# Changes to an antibody Fv against glycine cleavage system H protein

Target, glycine cleavage system H protein from Bacteroidota: MKYSKEHTWVTIEGDTATVGISHFAQQQLGDIVYVDVESVGTTLAQDAIFGTIEAIKTVSDLFMPIAGEVVAFNEELLQHPEKVNKHPYTEGWIIKIKPTQPQEYDLLLSEEEYNELYAQV

Starting Fv: VH: QVQLVQSGAEVKKPGASVKVSCKASGYTFTDHAIHWVRQAPGQGLEWVGWIYPKSGNTFYAQKFRGRVTMTRDTSISTAYMELSRLRSDDTAVYYCARTANSGFLSDPSLDPWGRGTLVTVSS VL: QAVLTQPPSVSGAPGQRVTISCTGSSSNIGAGEDVHWYQQLPGTAPKLLIYEDNKRASGVPDRFSGSKSGTSASLAITGLQAEDEADYYCQSFDNSLKADVFGGGTQLTVL

Backbone model:
């Protein structure tokens, strides 16, 4: 698992990658009430916006950790957005993508590097 | 330039409703939340709630739940706040304000503000 | 009764430094929530002055500064000018109320 500086995590399994937001990010947002992804079927570059997340404090954009075609949205989040708060790395995944620039993964932050930057809340 | 233009002053009797409008220009209306904040004469600022225009989702301060409804019309970039069952202590200037940034994880500040709409509730 | 406590008034002479406190609790400022400051000139809408504790909004002179420590925040104004006479409000988010909150406001008088 690797992390972007925009607080998205990504795991790659075969030719498919799964993307969500970090535990730090969901804590900063507070209670999540809506996740909007209309990008399924599109190809997006690294750092492009793939959706938005609405929380009780604010609304934030969701950024691609690596370039890819968005192939799935976690539709359980339409009725249960709180899964992003409760299980951000498992049930709270947001999109699945087919990476188009998989070498970008190797340049992302490791868990140790990400925690050094943000775990000192 | 970013502007929020509010509807004109209203005079209402107790028990009536009022609907204040806030027309946005100079930015992508659906990218920023709109907050509503009121100020009774000689008093401080009181947060009423906010609406996110893209989704239409709303968050209200507990004091106003059941009496306030916030809506928007994205085709004309306009947000609305309706307050029902008006009382004399609802007399205030009602402001709309936009969130100043869309950055990830930022707590929202409010910039710009509309000029305010005076709502007077008297018998 | 404001969740964030500000002094009702402060005063200073031209050229002096004044500070305005904003005292919160563990459910807002003490939880690490940002503090924003607004200036309201008489008869006008509030205007963003300081955001995210210590960042100046566009066009705000550097004699305005903000800080945050513990459960409190402070707005400092140096080189006080007559045009600074206004009401000042702090804002944060309260995690217990799940709502934005404002301070009660501080009336600054320039003598």
């Amino acid at each position: 698992m690797k992390y972007s500086k925009e607080h998205t995590w990504v795991t790659i399994e075969g030719d498919t990658a799964t993307v969500g937001i970090s535990h730090f990010a969901q804590q900063q947002l507070g209670d999540i009430v809506y996740v909007d992804v209309e990008s399924v079927g599109t190809t997006l570059a690294q750092d492009a916006i793939f959706g938005t997340i609405e929380a009780i404090k604010t609304v934030s954009d969701l950024f691609m950790p690596i370039a890819g075609e968005v192939v799935a949205f976690n539709e359980e989040l339409l009725q249960h957005p709180e899964k992003v708060n409760k299980h951000p790395y498992t049930e709270g995944w947001i999109i699945k993508i087919k990476p188009t620039q998989p070498q970008e993964y190797d340049l992302l932050l490791s868990e140790e590097e990400y925690n050094e930057l943000y775990a000192q809340v | 330039q970013v502007q929020l233009v509010q509807s004109g002053a209203e005079v209402k009797k107790p028990g009536a409703s009022v609907k204040v409008s806030c027309k946005a220009s100079g930015y992508t209306f659906t990218d920023h939340a709109i907050h509503w904040v009121r100020q009774a004469p000689g008093q401080g600022l009181e947060w009423v709630g906010w609406i996110y225009p893209k989704s239409g989702n709303t968050f209200y301060a507990q004091k106003f739940r059941g009496r306030v409804t916030m809506t928007r019309d994205t085709s004309i970039s306009t947000a609305y706040m309706e307050l029902s069952r008006l009382r004399s202590d609802d007399t205030a200037v009602y402001y709309c304000a936009r969130t100043a940034n869309s950055g990830f994880l930022s707590d929202p500040s409010l910039d710009p503000w509309g000029r305010g709409t005076l709502v007077t509730v008297s018998s | 009764q404001a969740v964030l406590t500000q002094p009702p008034s402060v005063s200073g002479a031209p050229g002096q430094r004044v500070t305005i406190s904003c005292t919160g609790s563990s459910s807002n400022i003490g939880a690490g929530e940002d503090v924003h400051w607004y200036q309201q000139l008489p008869g006008t809408a509030p205007k963003l002055l300081i955001y995210e504790d210590n960042k100046r909004a566009s066009g705000v002179p550097d004699r305005f500064s903000g800080s945050k420590s513990g459960t409190s925040a402070s707005l400092a104004i140096t080189g006080l000018q007559a045009e600074d006479e206004a009401d000042y409000y702090c804002q944060s988010f309260d995690n217990s109320l799940k709502a934005d909150v404002f301070g009660g406001g501080t009336q600054l008088t320039v003598l």

Binder residues are marked heavy or light and numbered sequentially along each chain. The site centered on a target loop, Ile56, Lys57 and Thr58, flanked by strand residues Glu54 and Val59. Heavy CDR-H2 and the light chain gathered around this stretch, while heavy Phe104 and Leu105 of CDR-H3 reached a neighboring patch around target His7, Ala25 and Leu29.

Every structure and binding outcome here was computed, not measured. Each step began from the baseline, the best design up to that point.

## 1. Heavy 101 and 102

Heavy asparagine 101 to glycine and serine 102 to threonine were modeled together, and appeared to leave binding about the same. Neither original CDR-H3 residue had steadily engaged the target, and the threonine only grazed target Asp61. Nearby, new hydrogen bonds may have offset lost hydrophobic contacts. The starting design remained the baseline.

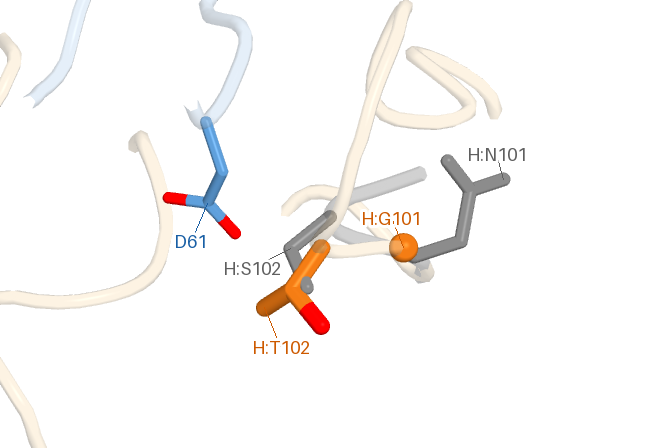
Heavy serine 102 to threonine and asparagine 101 to glycine with target Asp61, showing old side chains in gray, new ones in orange and the target in blue. Each close-up shows one of several predicted models, with close polar atoms joined by dashes; a bond that most other predictions lack is treated as absent in the text.

## 2. Heavy 106 and 108

For predicted binding, heavy serine 106 to aspartate with proline 108 to asparagine was of little consequence. The aspartate's backbone hydrogen-bonded to target Thr58, but the proline's packing against that residue disappeared, plausibly an even trade. Neither change was kept.

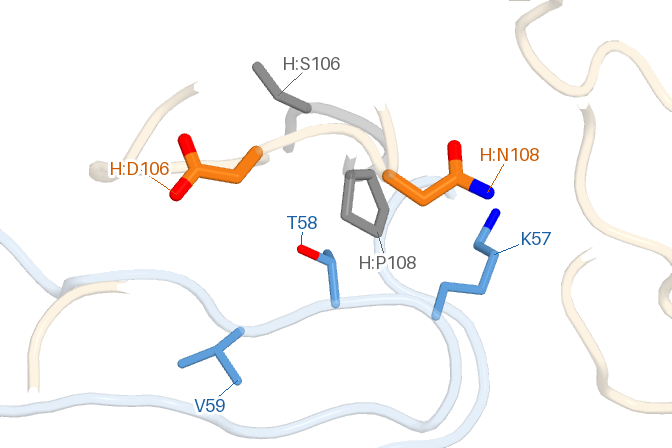
Heavy serine 106 to aspartate and proline 108 to asparagine, with target Lys57, Thr58 and Val59.

## 3. Heavy 52, 55 and 59

For heavy tyrosine 52 to isoleucine, serine 55 to asparagine and phenylalanine 59 to serine, the computed call was far worse. In the baseline, these CDR-H2 rings lay against target Glu54, Val59, Val33 and Ile56, and heavy Ser55 hydrogen-bonded to the glutamate. The variant could not be placed reliably, so lost aromatic surface was only a possible cause.

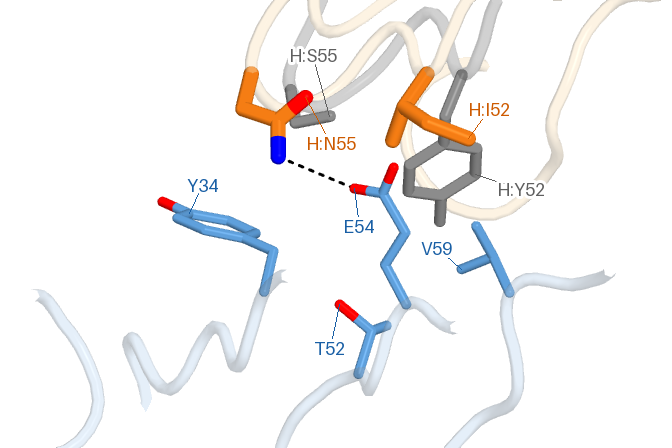
Heavy tyrosine 52 to isoleucine and serine 55 to asparagine, with target Tyr34, Thr52, Glu54 and Val59.

## 4. Heavy 33, 59 and 108

Incorporating heavy alanine 33 to leucine, phenylalanine 59 to tryptophan and proline 108 to aspartate was predicted to boost affinity. In CDR-H1, leucine reached target Thr58 and Val59, which alanine had not. The tryptophan kept contact with target Ile56 but not Val33, and the aspartate brushed the oppositely charged target Lys57. Added hydrophobic burial may have helped, though no change was isolated. All three entered the baseline.

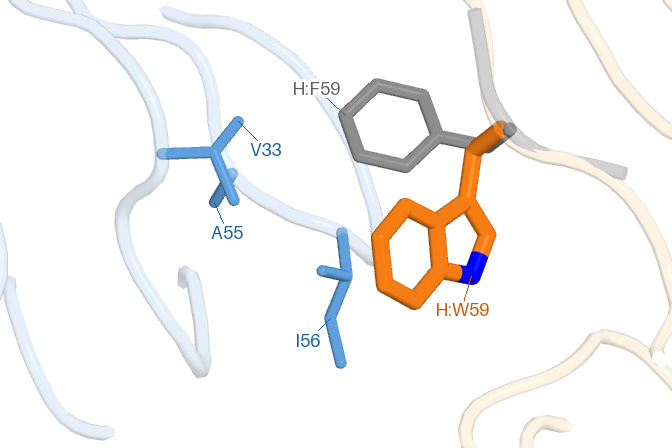
Heavy phenylalanine 59 to tryptophan, with target Val33, Ala55 and Ile56.

## 5. Heavy 105 and 106, light 93

The prediction for heavy leucine 105 to arginine, heavy serine 106 to alanine and light phenylalanine 93 to histidine was sharply reduced affinity. Arginine abandoned the leucine's contacts with target His7, Gln28 and Leu29, and alanine lost the serine's hydrogen bonds to target Thr58 and Val59. Histidine retained target Lys57 but not Ile56. Thinner hydrophobic contact from both chains probably contributed, and the baseline stood.

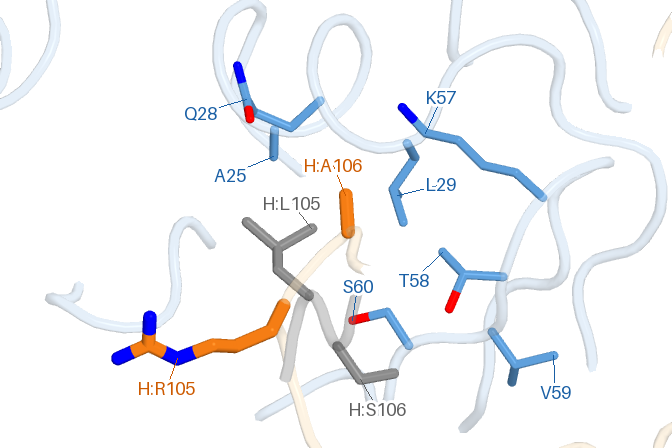
Heavy leucine 105 to arginine and serine 106 to alanine, with target residues including Gln28, Leu29, Thr58 and Val59.

## 6. Light 95 and 100

With light asparagine 95 to serine and aspartate 100 to histidine, the Fv was expected to bind more avidly. Neither CDR-L3 position had made a lasting contact, and light Ser95 still made none. Histidine, however, rested against target Lys57 and hydrogen-bonded to its backbone, making it the likelier contributor, although heavy-chain contacts also rearranged. Both changes were carried forward.

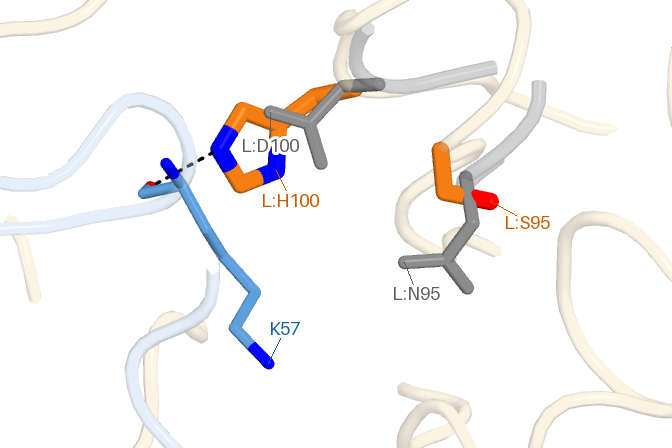
Light aspartate 100 to histidine and asparagine 95 to serine, with target Lys57.

## 7. Heavy 57, 59 and 104

Modeled together, heavy asparagine 57 to leucine, tryptophan 59 to phenylalanine and phenylalanine 104 to tyrosine appeared to impair binding severely. Leucine could not keep the hydrogen bond to target Glu54. Heavy Phe104 had nestled among target His7, Ile21, Ala25, Leu29 and Phe63, whereas tyrosine only skimmed target Val59 and Ser60, and the Fv shifted. That largely nonpolar pocket may have accommodated a hydroxyl poorly. Nothing was kept.

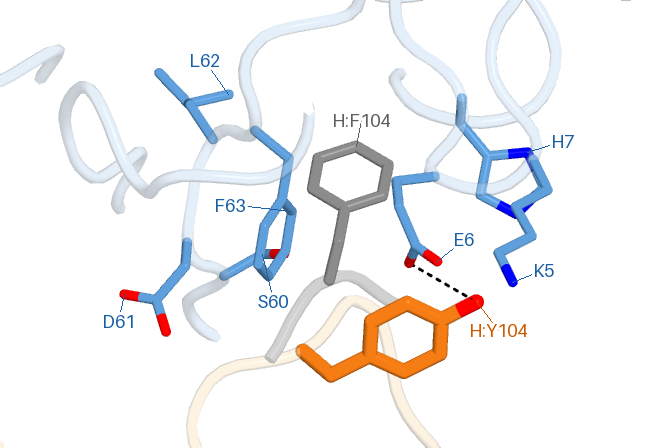
Heavy phenylalanine 104 to tyrosine, with target residues including Glu6, His7, Ser60 and Phe63.

## 8. Heavy 57 and 105

For modeled binding, heavy asparagine 57 to aspartate with leucine 105 to phenylalanine was harmful. Phenylalanine touched the same residues as leucine. Aspartate, however, replaced a hydrogen bond to target Glu54 with a nearby negative charge, suggesting repulsion as the cause. The baseline stayed.

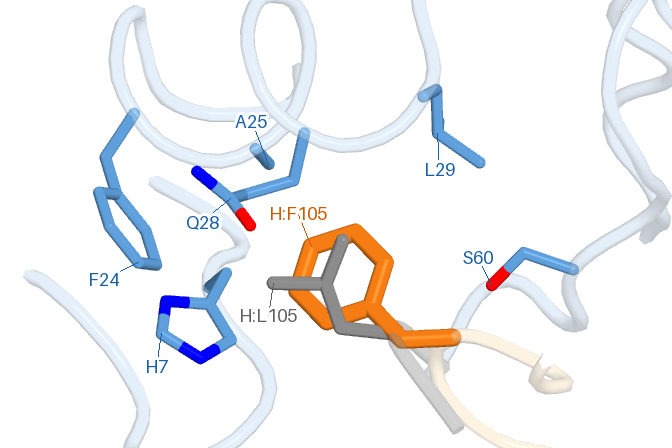
Heavy leucine 105 to phenylalanine, with target residues including His7, Phe24, Gln28 and Leu29.

## 9. Heavy 105 and 108

On heavy leucine 105 to aspartate and aspartate 108 to tyrosine, the computed verdict was much worse. Leucine had covered target His7 and the helical face around Ala25, Gln28 and Leu29, while aspartate scarcely reached target His7 and Phe24. A short, charged side chain probably suited that surface badly. Tyrosine stayed at the fringe of target Lys57, and both changes were dropped.

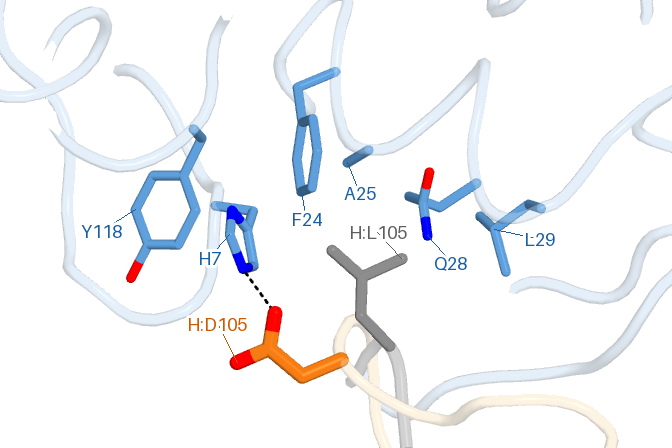
Heavy leucine 105 to aspartate, with target residues including His7, Phe24, Ala25 and Leu29.

## 10. Heavy 33, 104 and 105

Introducing heavy leucine 33 to phenylalanine, phenylalanine 104 to tryptophan and leucine 105 to isoleucine was predicted to reduce affinity greatly. Heavy position 33 kept its partners, but tryptophan lost much of the pocket, including target Leu29 and Phe63. Isoleucine retained only target Ala25 and Gln28. All three remained hydrophobic, so shape seemed to matter too. The baseline held.

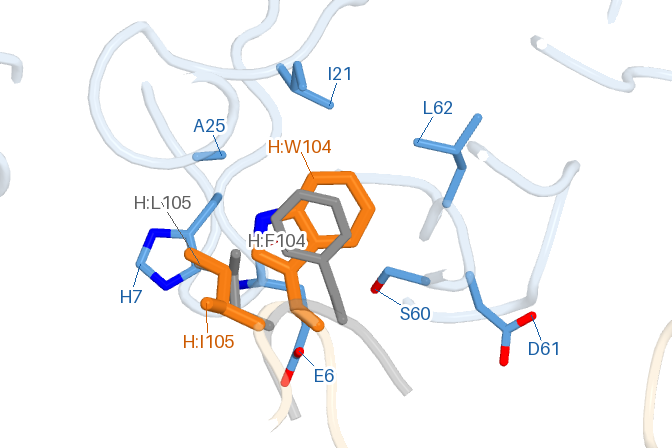
Heavy phenylalanine 104 to tryptophan and leucine 105 to isoleucine, with target residues including His7, Ile21, Ala25 and Ser60.

## 11. Heavy 57 and 59

Heavy asparagine 57 to arginine with tryptophan 59 to phenylalanine was computed to be affinity-reducing. Arginine exchanged the hydrogen bond to target Glu54 for a salt bridge and reached target Tyr34, while phenylalanine still met target Ile56. Heavy Lys54 lost touch with target Thr52, but the contacts did not clearly explain the decline. Neither change was retained.

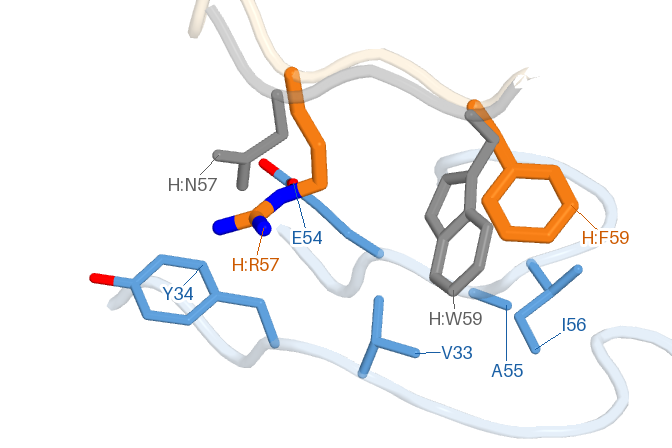
Heavy asparagine 57 to arginine and tryptophan 59 to phenylalanine, with target residues including Tyr34, Glu54 and Ile56.

## 12. Heavy 57, 104 and 108

With heavy asparagine 57 to tyrosine, phenylalanine 104 to histidine and aspartate 108 to serine, the Fv was expected to bind less avidly. Tyrosine lay against target Glu54 without the earlier hydrogen bond, and serine remained peripheral. Histidine hydrogen-bonded to target Glu6 but kept packing only with target Phe63, probably a poor exchange for a filled pocket. The baseline was unchanged.

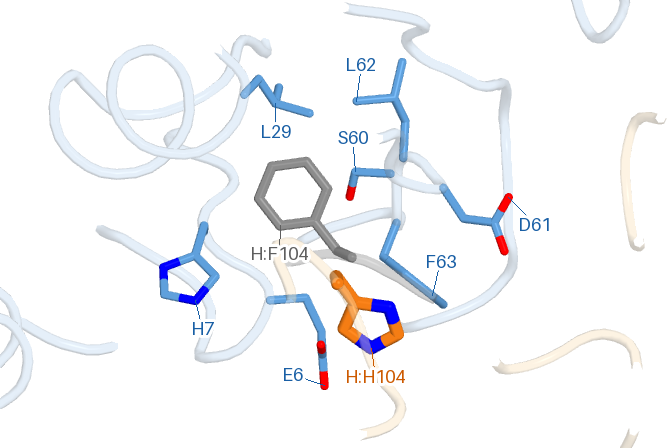
Heavy phenylalanine 104 to histidine, with target residues including Glu6, His7, Leu29 and Phe63.

## 13. Heavy 102, 105 and 106

This step modeled heavy serine 102 to threonine, leucine 105 to methionine and serine 106 to glycine, which appeared to enhance binding. Methionine covered less than leucine but preserved contact with target Gln28 and the backbone hydrogen bond to target Ser60. Threonine and glycine made only glancing contacts, while heavy Gly103 regained a backbone pairing with target Asp61. A more flexible CDR-H3 may have seated better. All three changes joined the baseline.

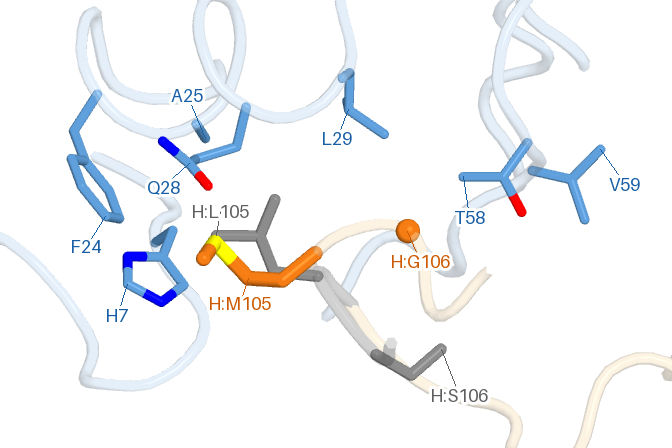
Heavy leucine 105 to methionine and serine 106 to glycine, with target residues including Gln28, Leu29, Thr58 and Val59.

## 14. Heavy 33 and 108, light 100

For predicted binding, combining heavy leucine 33 to alanine, heavy aspartate 108 to glutamate and light histidine 100 to aspartate was very harmful. Alanine no longer reached target Thr58 and Val59, light Asp100 lost the histidine's hold on target Lys57, and glutamate only brushed that lysine. This supported the earlier gains without separating their contributions, and the baseline stood.

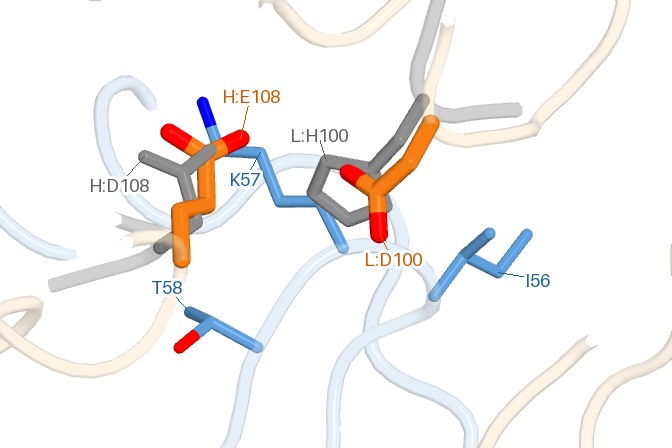
Heavy aspartate 108 to glutamate and light histidine 100 to aspartate, with target Ile56, Lys57 and Thr58.

## 15. Heavy 59 and 106

For heavy tryptophan 59 to phenylalanine and glycine 106 to aspartate, the computed call was worse. Phenylalanine still met target Ile56, and the aspartate's backbone gained hydrogen bonds to target Thr58 and Val59. However, heavy Trp50 lost its packing against target Ile56, and heavy Met105 its bond to target Ser60. Those losses may have outweighed the gains. Both changes were discarded.

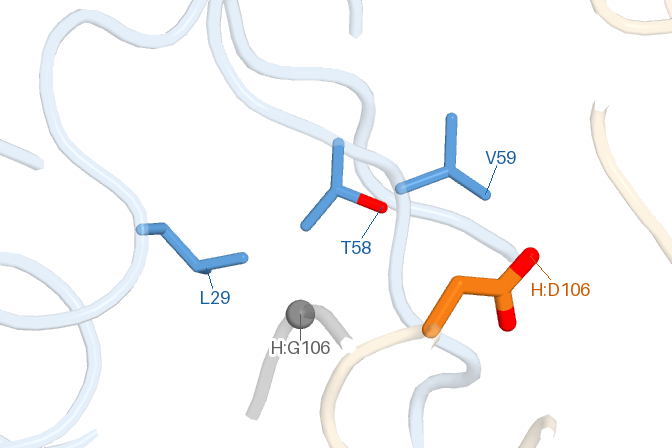
Heavy glycine 106 to aspartate, with target Leu29, Thr58 and Val59.

## 16. Heavy 59 and 106, light 93

Incorporating heavy tryptophan 59 to tyrosine, heavy glycine 106 to isoleucine and light phenylalanine 93 to aspartate was predicted to cut affinity steeply. Both original rings had lain against target Ile56, and light Phe93 against target Lys57 as well. Disturbing that cover was a plausible cause, but no dependable structure emerged to confirm it. The baseline remained.

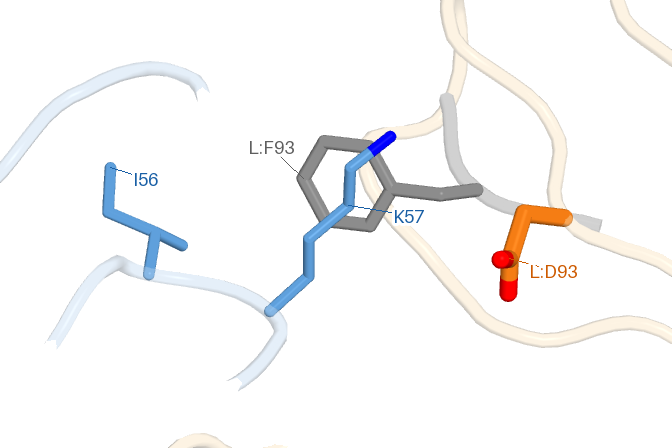
Light phenylalanine 93 to aspartate, with target Ile56 and Lys57.

## 17. Heavy 57, 103 and 106

Heavy asparagine 57 to threonine, glycine 103 to leucine and glycine 106 to aspartate were computed to be strongly affinity-reducing. Threonine preserved the hydrogen bond to target Glu54, and aspartate found no stable partner. Leucine leaned on target Val59 and Ser60 but lost the glycine's backbone bonds to target Asp61, perhaps because that close approach left no room for a side chain. None was kept.

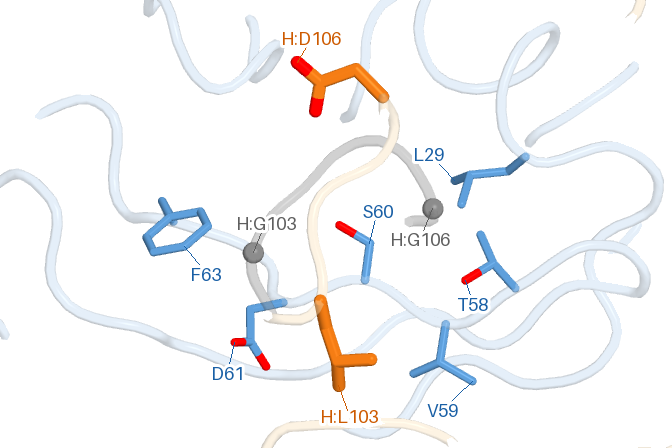
Heavy glycine 103 to leucine and glycine 106 to aspartate, with target residues including Val59, Ser60 and Asp61.

## The final design and what the predictions favored

The best design came from step 13 and was predicted to bind far better than the start, with a confidently modeled interface. It carried heavy Leu33, Trp59, Thr102, Met105, Gly106 and Asp108, plus light Ser95 and His100.

Final Fv: VH: QVQLVQSGAEVKKPGASVKVSCKASGYTFTDHLIHWVRQAPGQGLEWVGWIYPKSGNTWYAQKFRGRVTMTRDTSISTAYMELSRLRSDDTAVYYCARTANTGFMGDDSLDPWGRGTLVTVSS VL: QAVLTQPPSVSGAPGQRVTISCTGSSSNIGAGEDVHWYQQLPGTAPKLLIYEDNKRASGVPDRFSGSKSGTSASLAITGLQAEDEADYYCQSFDSSLKAHVFGGGTQLTVL

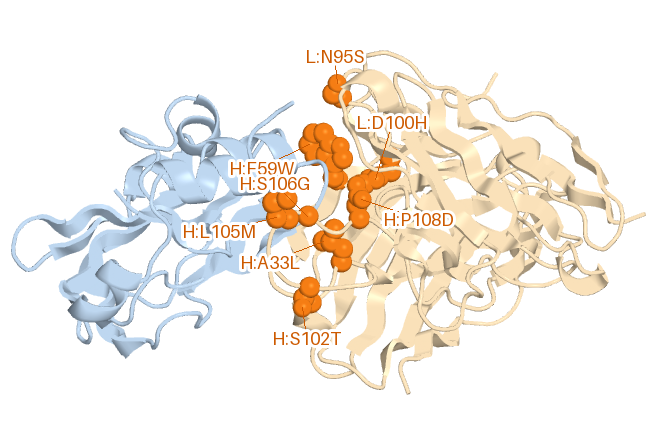
The final complex, with the target pale blue, the binder pale orange and side chains that differ from the start as orange spheres.

The predictions favored enclosing the target loop with hydrophobic and aromatic side chains: heavy Trp50, heavy Trp59 and light Phe93 around target Ile56, heavy Leu33 and Tyr52 against target Val59, and light His100 at target Lys57. Polar partners completed the rim, with light Glu33 and Lys98 forming salt bridges to target Lys57 and Asp31, heavy Asp108 beside that lysine, and neutral heavy Ser55 and Asn57 hydrogen-bonding to target Glu54.

In heavy CDR-H3, they favored glycine at 103 for backbone pairing, phenylalanine at 104 for the pocket, methionine or leucine at 105, and glycine or serine at 106. Designs fared worse with a polar or larger ring at heavy 104, a charge at heavy 105, a polar replacement at light 93, or any substitution tried at heavy 57, even one that added a salt bridge. Because changes always came in groups, these preferences at single positions remained inferences.